Scientist: What surface does this nanobody cover on its target, a bacterial pentapeptide repeat-containing protein?

The target sequence is: MAENYSHQDMRGKDLSGKDLRGVDASYCHFEGANLEGANLSSGMLYGAYLTGANLTRARLRYVNMTYGELAGANLTDADLTGSILTGANMEGTILTGAILTDMIGYQPPEAEA

The starting nanobody is: QVQLQESGGGLVQAGGSLRLSCAASGNIRNVLLMGWYRQAPGKERELVAGIVNYRFTIYADSVKGRFTISRDNAKNTVYLQMNSLKPEDTAVYYCAVDQANDDDIGSDDEYWGQGTQVTVSS

Backbone model:
């Protein structure tokens, strides 16, 4: 069964490499968390707080991040294929090398502009 | 192994409707996505619609409000109802299943149907 982190406080936690496929993390607090290399594919992160989170090389395929707070999150080399970012706050996100194929509801700036 | 059989494609006038079906068989477990991609001549394959983790649906912005994906739980069959079709929807439509690889967190097992042609005349 998929894990349930809904409304949980995971701020600053080391979740690197963790298998979180299908996680329910709606409104979860991941501010400053280390999610490097974690796999959150098919997860529900509706309204999740990811400010300043390290998502370097994370797999985020088909993740629902509607209204997510991703300001300053590091998505270097992350795979965002098919993810929903409608209404998400992407200010200052780092998207260097990320796979942005089929993203929904967001047009990334070409650089930190 | 998973095998996918599409049906329901064809030629239709602009404004018309088609319903695609995809029957999945084999060892279906740990599904991340079950849905539809399409590829028009000279373009990259793109996601059209999917049922994610049996929990929520996703739609490409270009089809939202016109296409509806649904599932028959008893038959492992996924449907794509395509309404208000436009010439821009002309493509080969592929059913796809992405399954979690239990032994490799960094990869998925991807399965594809052979594709069904949808042609929308103006």
């Amino acid at each position: 069964m998929a894990e349930n982190y809904s409304h949980q406080d995971m701020r600053g936690k080391d979740l690197s490499g963790k298998d979180l496929r299908g996680v329910d993390a709606s409104y979860c607090h991941f501010e400053g968390a280390n999610l490097e290399g974690a796999n959150l594919s098919s997860g529900m992160l509706y309204g999740a707080y990811l400010t300043g989170a390290n998502l370097t090389r994370a797999r985020l395929r088909y993740v629902n991040m509607t209204y997510g707070e991703l300001a300053g999150a590091n998505l270097t080399d992350a795979d965002l294929t098919g993810s929903i970012l409608t209404g998400a706050n992407m200010e200052g996100t780092i998207l260097t090398g990320a796979i942005l194929t089929d993203m929904i509801g967001y047009q990334p700036p070409e650089a930190e502009a | 192994q998973v095998q996918l059989q599409e049906s329901g494609g064809g030629l239709v006038q602009a404004g018309g409707s088609l319903r695609l079906s995809c029957a999945a068989s084999g060892n279906i477990r740990n599904v991340l996505l079950m849905g539809w991609y399409r590829q028009a001549p000279g373009k990259e394959r793109e996601l059209v619609a999917g049922i994610v983790n049996y929990r929520f649906t996703i739609y490409a912005d270009s089809v939202k409000g016109r296409f509806t994906i649904s599932r028959d739980n008893a038959k492992n069959t996924v449907y794509l109802q395509m309404n208000s079709l436009k010439p821009e929807d002309t493509a080969v439509y592929y059913c796809a299943v992405d399954q979690a690889n239990d032994d490799d967190i960094g990869s998925d097992d991807e399965y594809w149907g052979q594709g069904t042609q949808v042609t929308v005349s103006s």

Colleague: It lies across the target's loops, covering a basic patch at R21, R59 and R61 and a more hydrophobic stretch at M44, Y62 and I84. Binder CDR3 faces the arginines, CDR2 covers the hydrophobic stretch, and CDR1 and the framework also reach Y62. Numbering is sequential along each chain, with no antibody scheme. All structures and binding effects here are predictions, not experimental findings.

Scientist: What happens with A100K, I105V and G106R in CDR3?

Colleague: The predicted effect is positive, so this mutant becomes the parent sequence. Binder R106 hydrogen-bonds to the backbone of target G37, replacing the glycine's backbone bond to R59. V105 still rests against target D19 and keeps its backbone bond to N39, though it packs less against N39. K100, like the alanine, lies against target R21, now bringing like charges together. Binder S107 and D108 also engage R21, and I58 reaches target Y62. These gains may outweigh the repulsion, but no mutation is isolated.

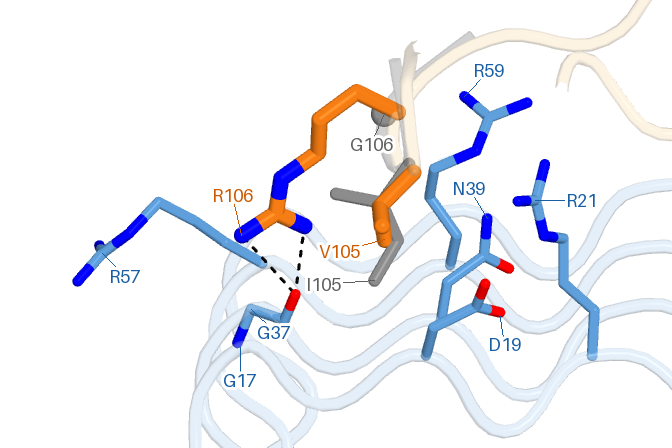
I105V and G106R near target D19, G37, N39 and R59, with old side chains gray, new ones orange and target residues blue. Here and below, any dashes link polar atoms that lie close in one sampled model; the text counts only contacts that most of the models share.

Scientist: How about L33W in CDR1 with N53S in CDR2?

Colleague: That mutant underperforms badly in silico, with no reliable binding mode. Binder L33 rests against target Y62, and N53 hydrogen-bonds to the backbone of target G22. Tryptophan may be too bulky, or serine too short to reach.

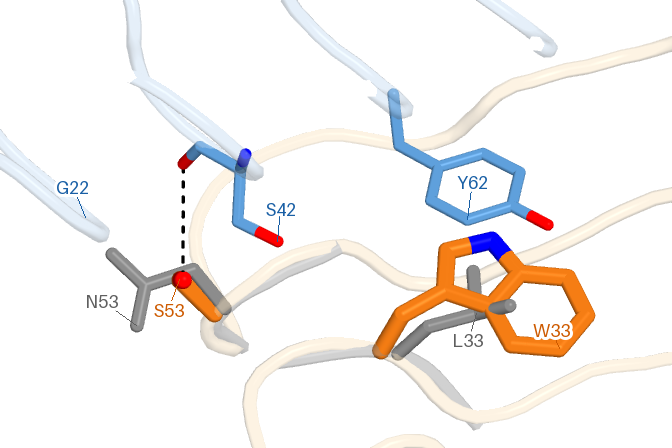
L33W and N53S with target G22, S42 and Y62.

Scientist: And L33I, with K100E and D104L in CDR3?

Colleague: The predicted effect is negative. Binder E100 replaces the repulsion with salt bridges to target R21 and R59 and a hydrogen bond to S41. I33 still meets target Y62, and binder position 104 stays peripheral. However, binder L32 shifts toward target S41, R61 and Y62, giving up R21 and its backbone bond to S42, while binder R55 loses its salt bridge to target D24. That rearrangement may cost more than the charge pairing earns.

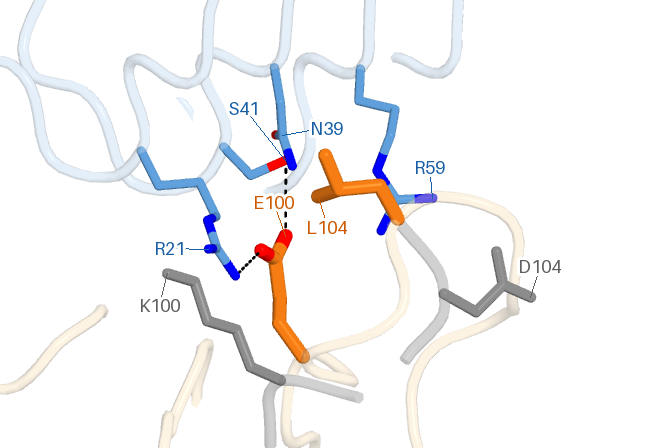
K100E and D104L near target R21, N39, S41 and R59, with the old binder laid onto the new pose.

Scientist: What do F56L in CDR2, V105A and R106N do?

Colleague: They have a strongly negative predicted effect, and the complex becomes uncertain. Binder F56 spreads over target G43, M44, N64 and I84, a surface that leucine would probably cover less well. The shorter CDR3 side chains may also fall away from target D19 and G37.

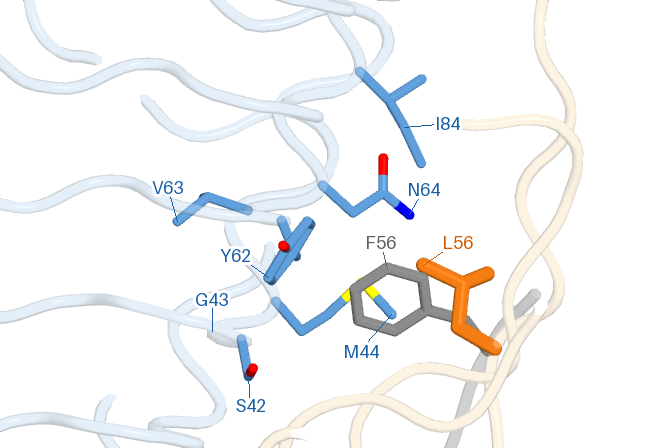
F56L beside target G43, M44, N64 and I84.

Scientist: Suppose the mutations are L33V, F56R and R106F.

Colleague: This mutant falls far below the parent sequence in silico, and its placement is unresolved. Valine offers target Y62 less surface, arginine puts charge beside target M44 and I84, and a phenylalanine side chain cannot hydrogen-bond to target G37. Any of these could contribute.

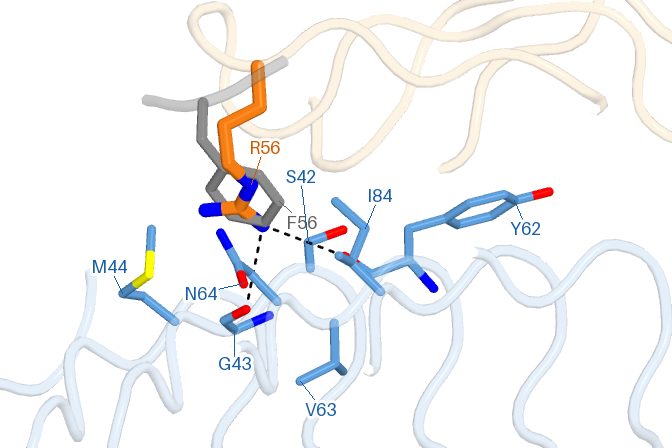
F56R with target M44, N64 and I84.

Scientist: What about V52E, F56Y and Y59L, all in CDR2?

Colleague: The predicted effect is sharply negative, leaving no trustworthy pose. Binder V52 nestles against target S42 and Y62, where burying a carboxylate could be costly. Y56 adds a hydroxyl to the ring over target M44, and binder Y59 only grazes target I104. I suspect the glutamate, though it isn't tested alone.

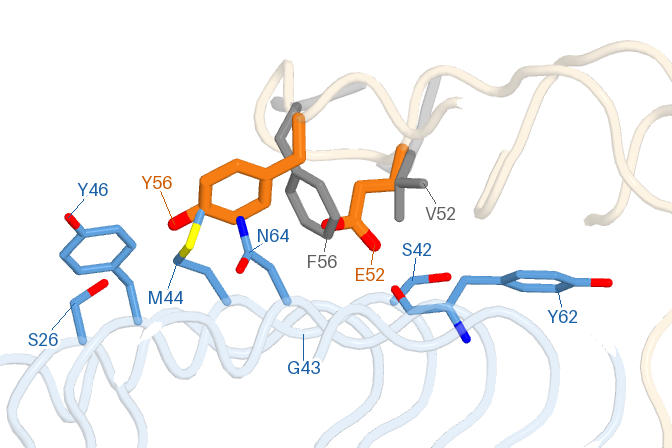
F56Y and V52E near target S42, M44, Y62 and N64, laid onto the parent sequence's pose.

Scientist: How does L33I fare with R55F in CDR2 and N101D in CDR3?

Colleague: It underperforms in silico. Binder I33 retains target Y62, and D101 keeps the asparagine's backbone bond to target R21. F55 still touches target M44 but cannot make the arginine's salt bridge to D24. Framework D61 also loses its hydrogen bond to the backbone of target G105. Those polar losses are a plausible cause, though L33I also appears in an earlier underperforming mutant.

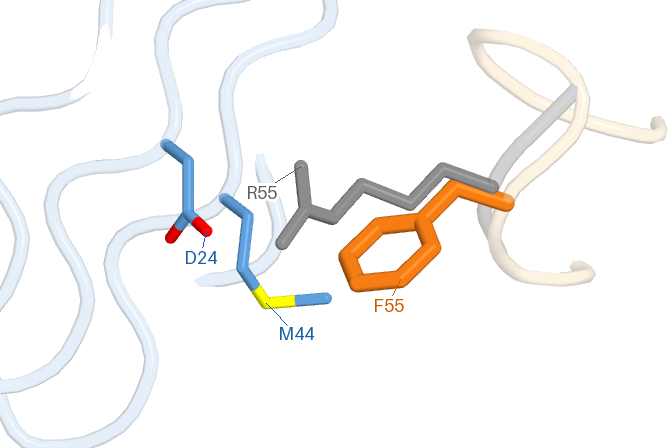
R55F beside target D24 and M44.

Scientist: And L33P, F56Y and T57F together?

Colleague: Their predicted effect is very negative, and no dependable complex emerges. Proline removes a backbone NH and could distort the binder where L33 meets target Y62. F57 adds bulk in CDR2 where threonine only brushes target I84. The share due to Y56 is unclear.

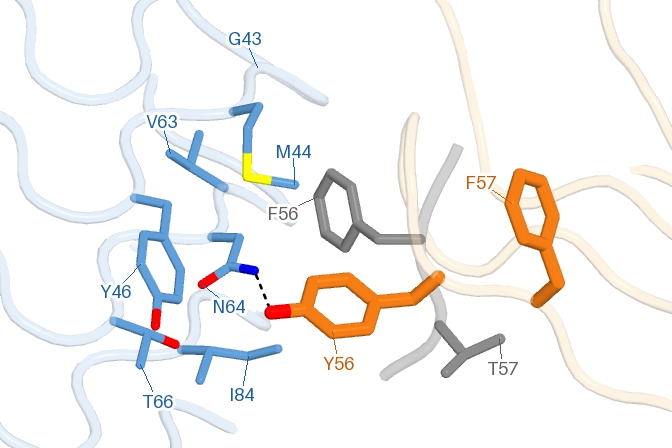
F56Y and T57F near target M44, Y46, N64 and I84.

Scientist: What if F56Y comes with R106S and E110G in CDR3?

Colleague: The mutant underperforms by a wide margin in silico, with its docking in doubt. Y56 keeps a ring for target M44, but serine may not reach target G37 as binder R106 does. Binder E110 has only marginal contact with target R61 here, yet glycine removes a negative charge near the basic patch and could loosen the loop.

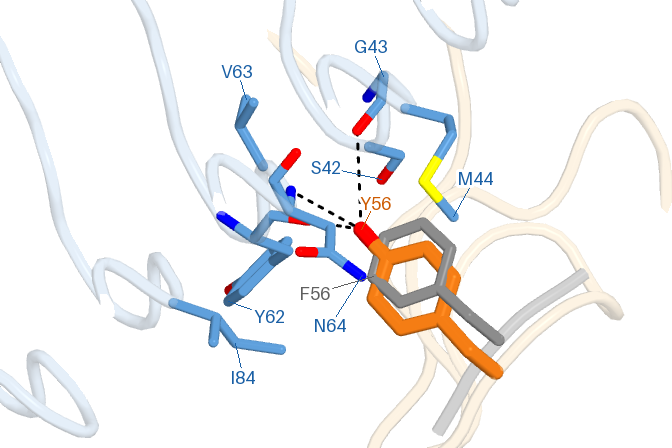
F56Y with target G43, M44, N64 and I84.

Scientist: What comes of N53Y, R55T and F56T?

Colleague: A large negative predicted effect, with no credible arrangement of the chains. These mutations replace the CDR2 side chains that hydrogen-bond to target G22, pair with D24 and cover M44. Disturbing them together probably leaves that loop little to hold.

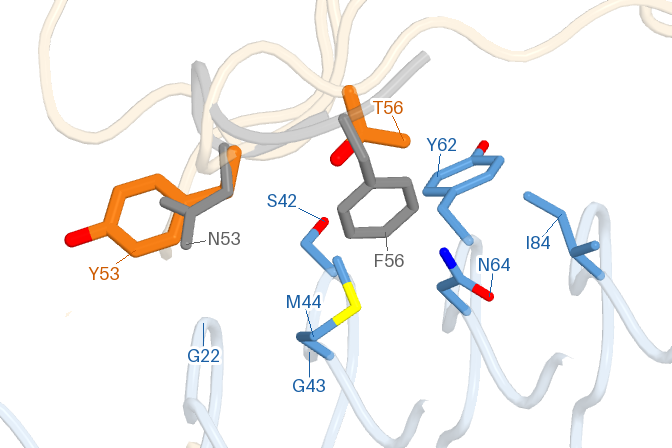
F56T and N53Y near target G22, M44, N64 and I84.

Scientist: How do F56S, N101S and V105P compare?

Colleague: They underperform heavily in silico. Binder S56 makes no lasting contact where phenylalanine covers target M44 and its neighbours. S101 loses the backbone bond to target R21, and P105 bonds there through its backbone, abandoning D19 and N39. Binder D98 engages target R61 and Y62, but binder R55 releases D24 and I58 leaves Y62. Weakening CDR2 and CDR3 together probably outweighs that gain.

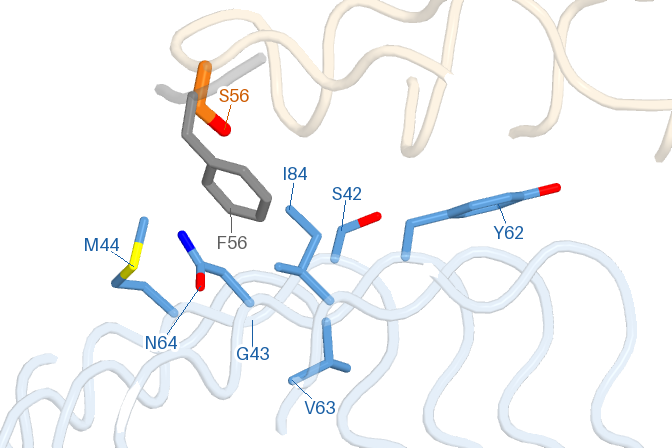
F56S beside target G43, M44, N64 and I84.

Scientist: And F56Y with T57P, plus D98E in CDR3?

Colleague: This mutant outperforms the parent sequence in silico and takes its place. Binder D98 only skims target Y62, whereas the longer E98 forms salt bridges with target R59 and R61, leans on R61 and Y62, and hydrogen-bonds to Y62. Y56 keeps target M44 and N64 but not G43 or I84, and P57 has no persistent contact. Binder I58 trades target Y62 for I104, and D108 gains a hydrogen bond to N39, while binder R55 loses its bridge to D24 and S107 its bond to R21. Glutamate's reach is the likeliest explanation, though unproven. Evidently, tyrosine at binder position 56 can be accommodated.

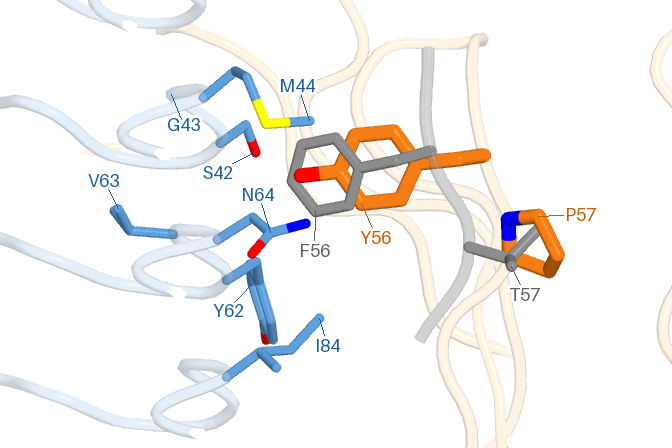
F56Y and T57P near target M44, Y62, N64 and I84.

Scientist: What is the effect of L32G and L33Y in CDR1 with D108W in CDR3?

Colleague: The predicted effect is strongly negative, and the binder has no settled position. Glycine removes the leucine lying against target R21 and S42, and Y33 brings a polar-tipped ring toward target Y62. Tryptophan cannot reproduce binder D108's salt bridges to target R21 and R59, a plausible major loss.

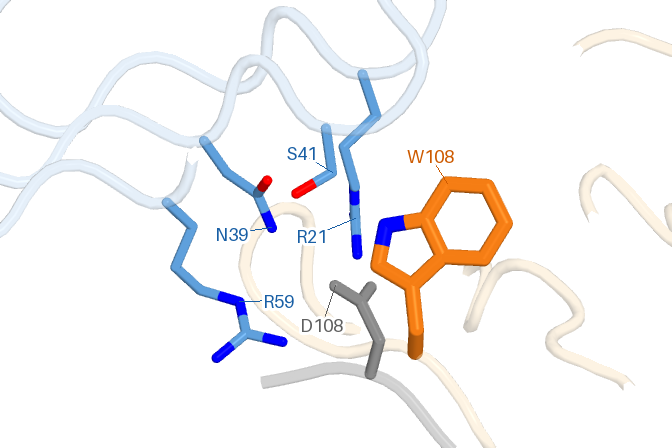
D108W near target R21, N39 and R59, laid onto the parent sequence's pose.

Scientist: How about I58F in CDR2 with S107F and D108P?

Colleague: That combination underperforms severely in silico and yields no convincing pose. The acid at binder position 108 disappears again, this time for a backbone-restricting proline. F58 may crowd target I84 and I104, where isoleucine fits, and F107 puts a large ring where serine sits just off the target's arginines.

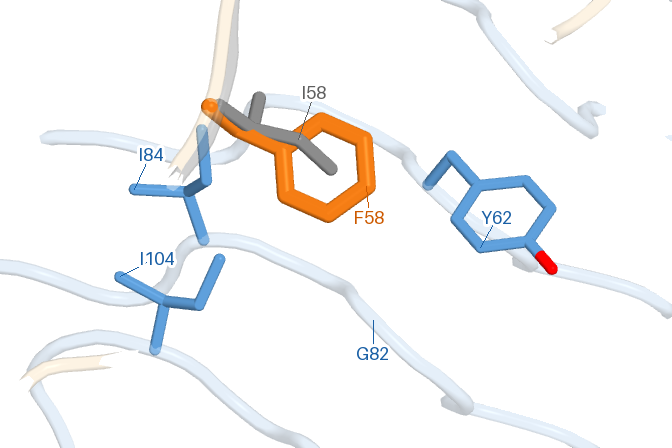
I58F beside target I84 and I104, laid onto the parent sequence's pose.

Scientist: And I58W, V105F and S107N?

Colleague: Here too the predicted effect is very negative, without a well-defined complex. Binder I58, against target I84 and I104, and V105, against target D19, both become large aromatics, so crowding is a reasonable guess. N107 is a milder change at the fringe of the interface.

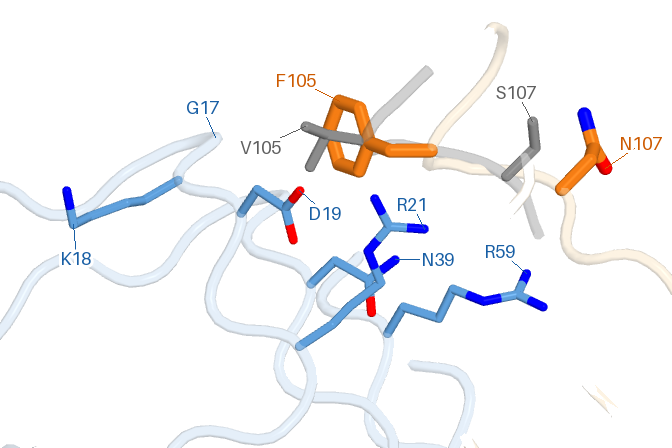
V105F and S107N near target D19, R21, N39 and R59.

Scientist: What happens with L33F and Y59N?

Colleague: The predicted effect is positive, and both mutations pass into the parent sequence. Binder F33 rests on target Y62 as leucine does, and N59, like the tyrosine, only brushes target I104. Binder E98 loses its hydrogen bond to Y62, so the contacts don't explain the gain. A phenyl ring may fit Y62 better, but Y59N could also contribute.

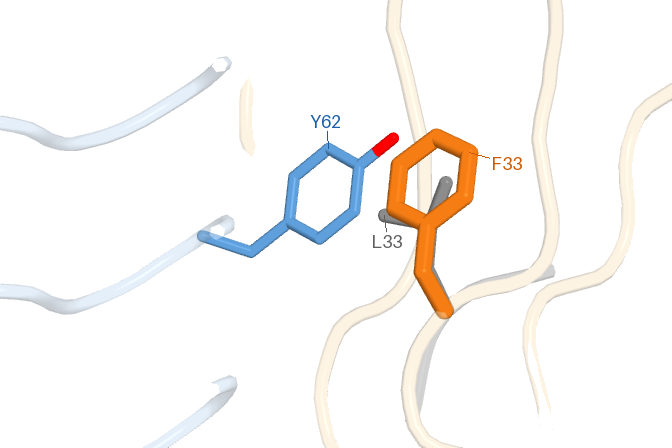
L33F with target Y62.

Scientist: What about V52I and N101H?

Colleague: In silico, the pair underperforms. Binder I52 meets target S42 and Y62 just as valine does, while H101 loses the asparagine's backbone bond to target R21. Histidine may shift the loop, although the extra bulk of I52 could matter too.

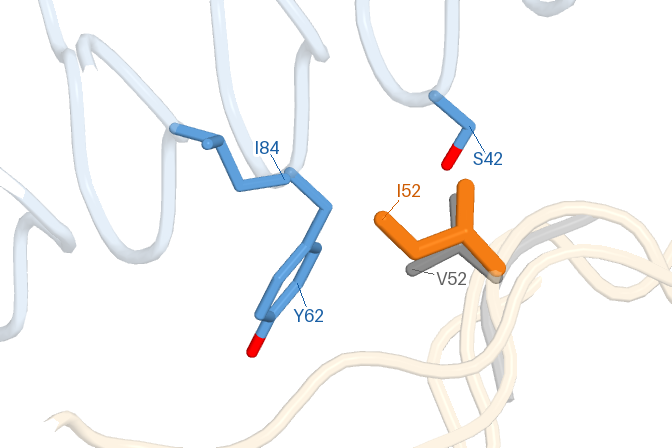
V52I beside target S42 and Y62.

Scientist: And L32F with D104N and S107T?

Colleague: The predicted effect is markedly negative, and the pose is unreliable. Binder D104 and S107 only skirt the basic patch, though D104N removes a complementary charge. Binder L32 fits against target R21 and S42, with a backbone bond to S42, and a rigid ring might disrupt that fit.

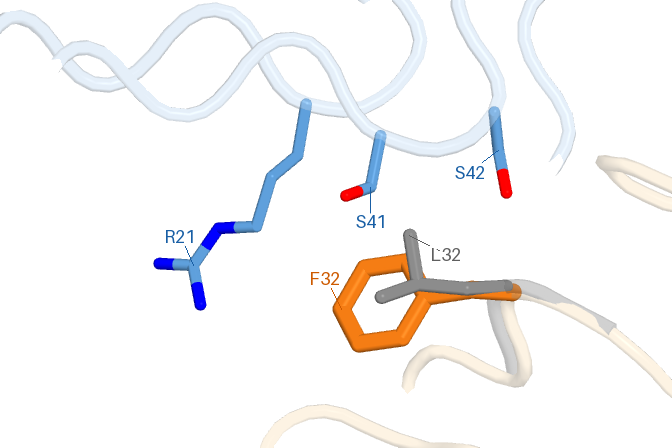
L32F near target R21, S41 and S42, laid onto the parent sequence's pose.

Scientist: Which design comes out best overall?

Colleague: The one carrying L33F, F56Y, T57P, Y59N, D98E, A100K, I105V and G106R. It far outperforms the starting nanobody in silico, with a confidently modelled interface.

Its sequence is: QVQLQESGGGLVQAGGSLRLSCAASGNIRNVLFMGWYRQAPGKERELVAGIVNYRYPINADSVKGRFTISRDNAKNTVYLQMNSLKPEDTAVYYCAVEQKNDDDVRSDDEYWGQGTQVTVSS

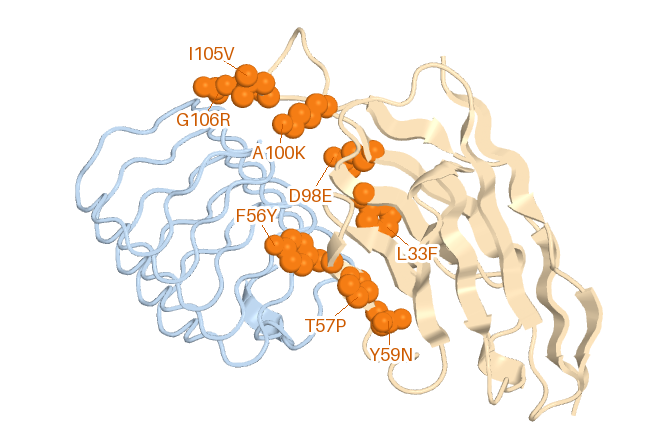
The whole final complex, with the target pale blue, the binder pale orange and side chains that differ from the start as orange spheres.

Scientist: So what does this target want from a binder?

Colleague: The predictions favor acids at binder positions 98, 108 and 110, facing target R21, R59 and R61, with glutamate's length apparently useful at 98. Binder N101 and V105 supply backbone bonds to target R21 and N39.

They also favor well-fitted nonpolar side chains: binder L32 against target R21 and S42, F33 and V52 against Y62, and I58 against I84 and I104, plus an aromatic ring at binder position 56 over target M44. In the framework, binder Y37 hydrogen-bonds to target Y62, and L47 and D61 hold target D102 and G105 respectively.

They argue against removing the ring at binder position 56 or the acid at 108, adding charge at 52, and placing large aromatics at 32, 58 or 105. Extra salt bridges are no guarantee either, as the K100E mutant shows. Because every mutant combines mutations, these preferences remain inferences.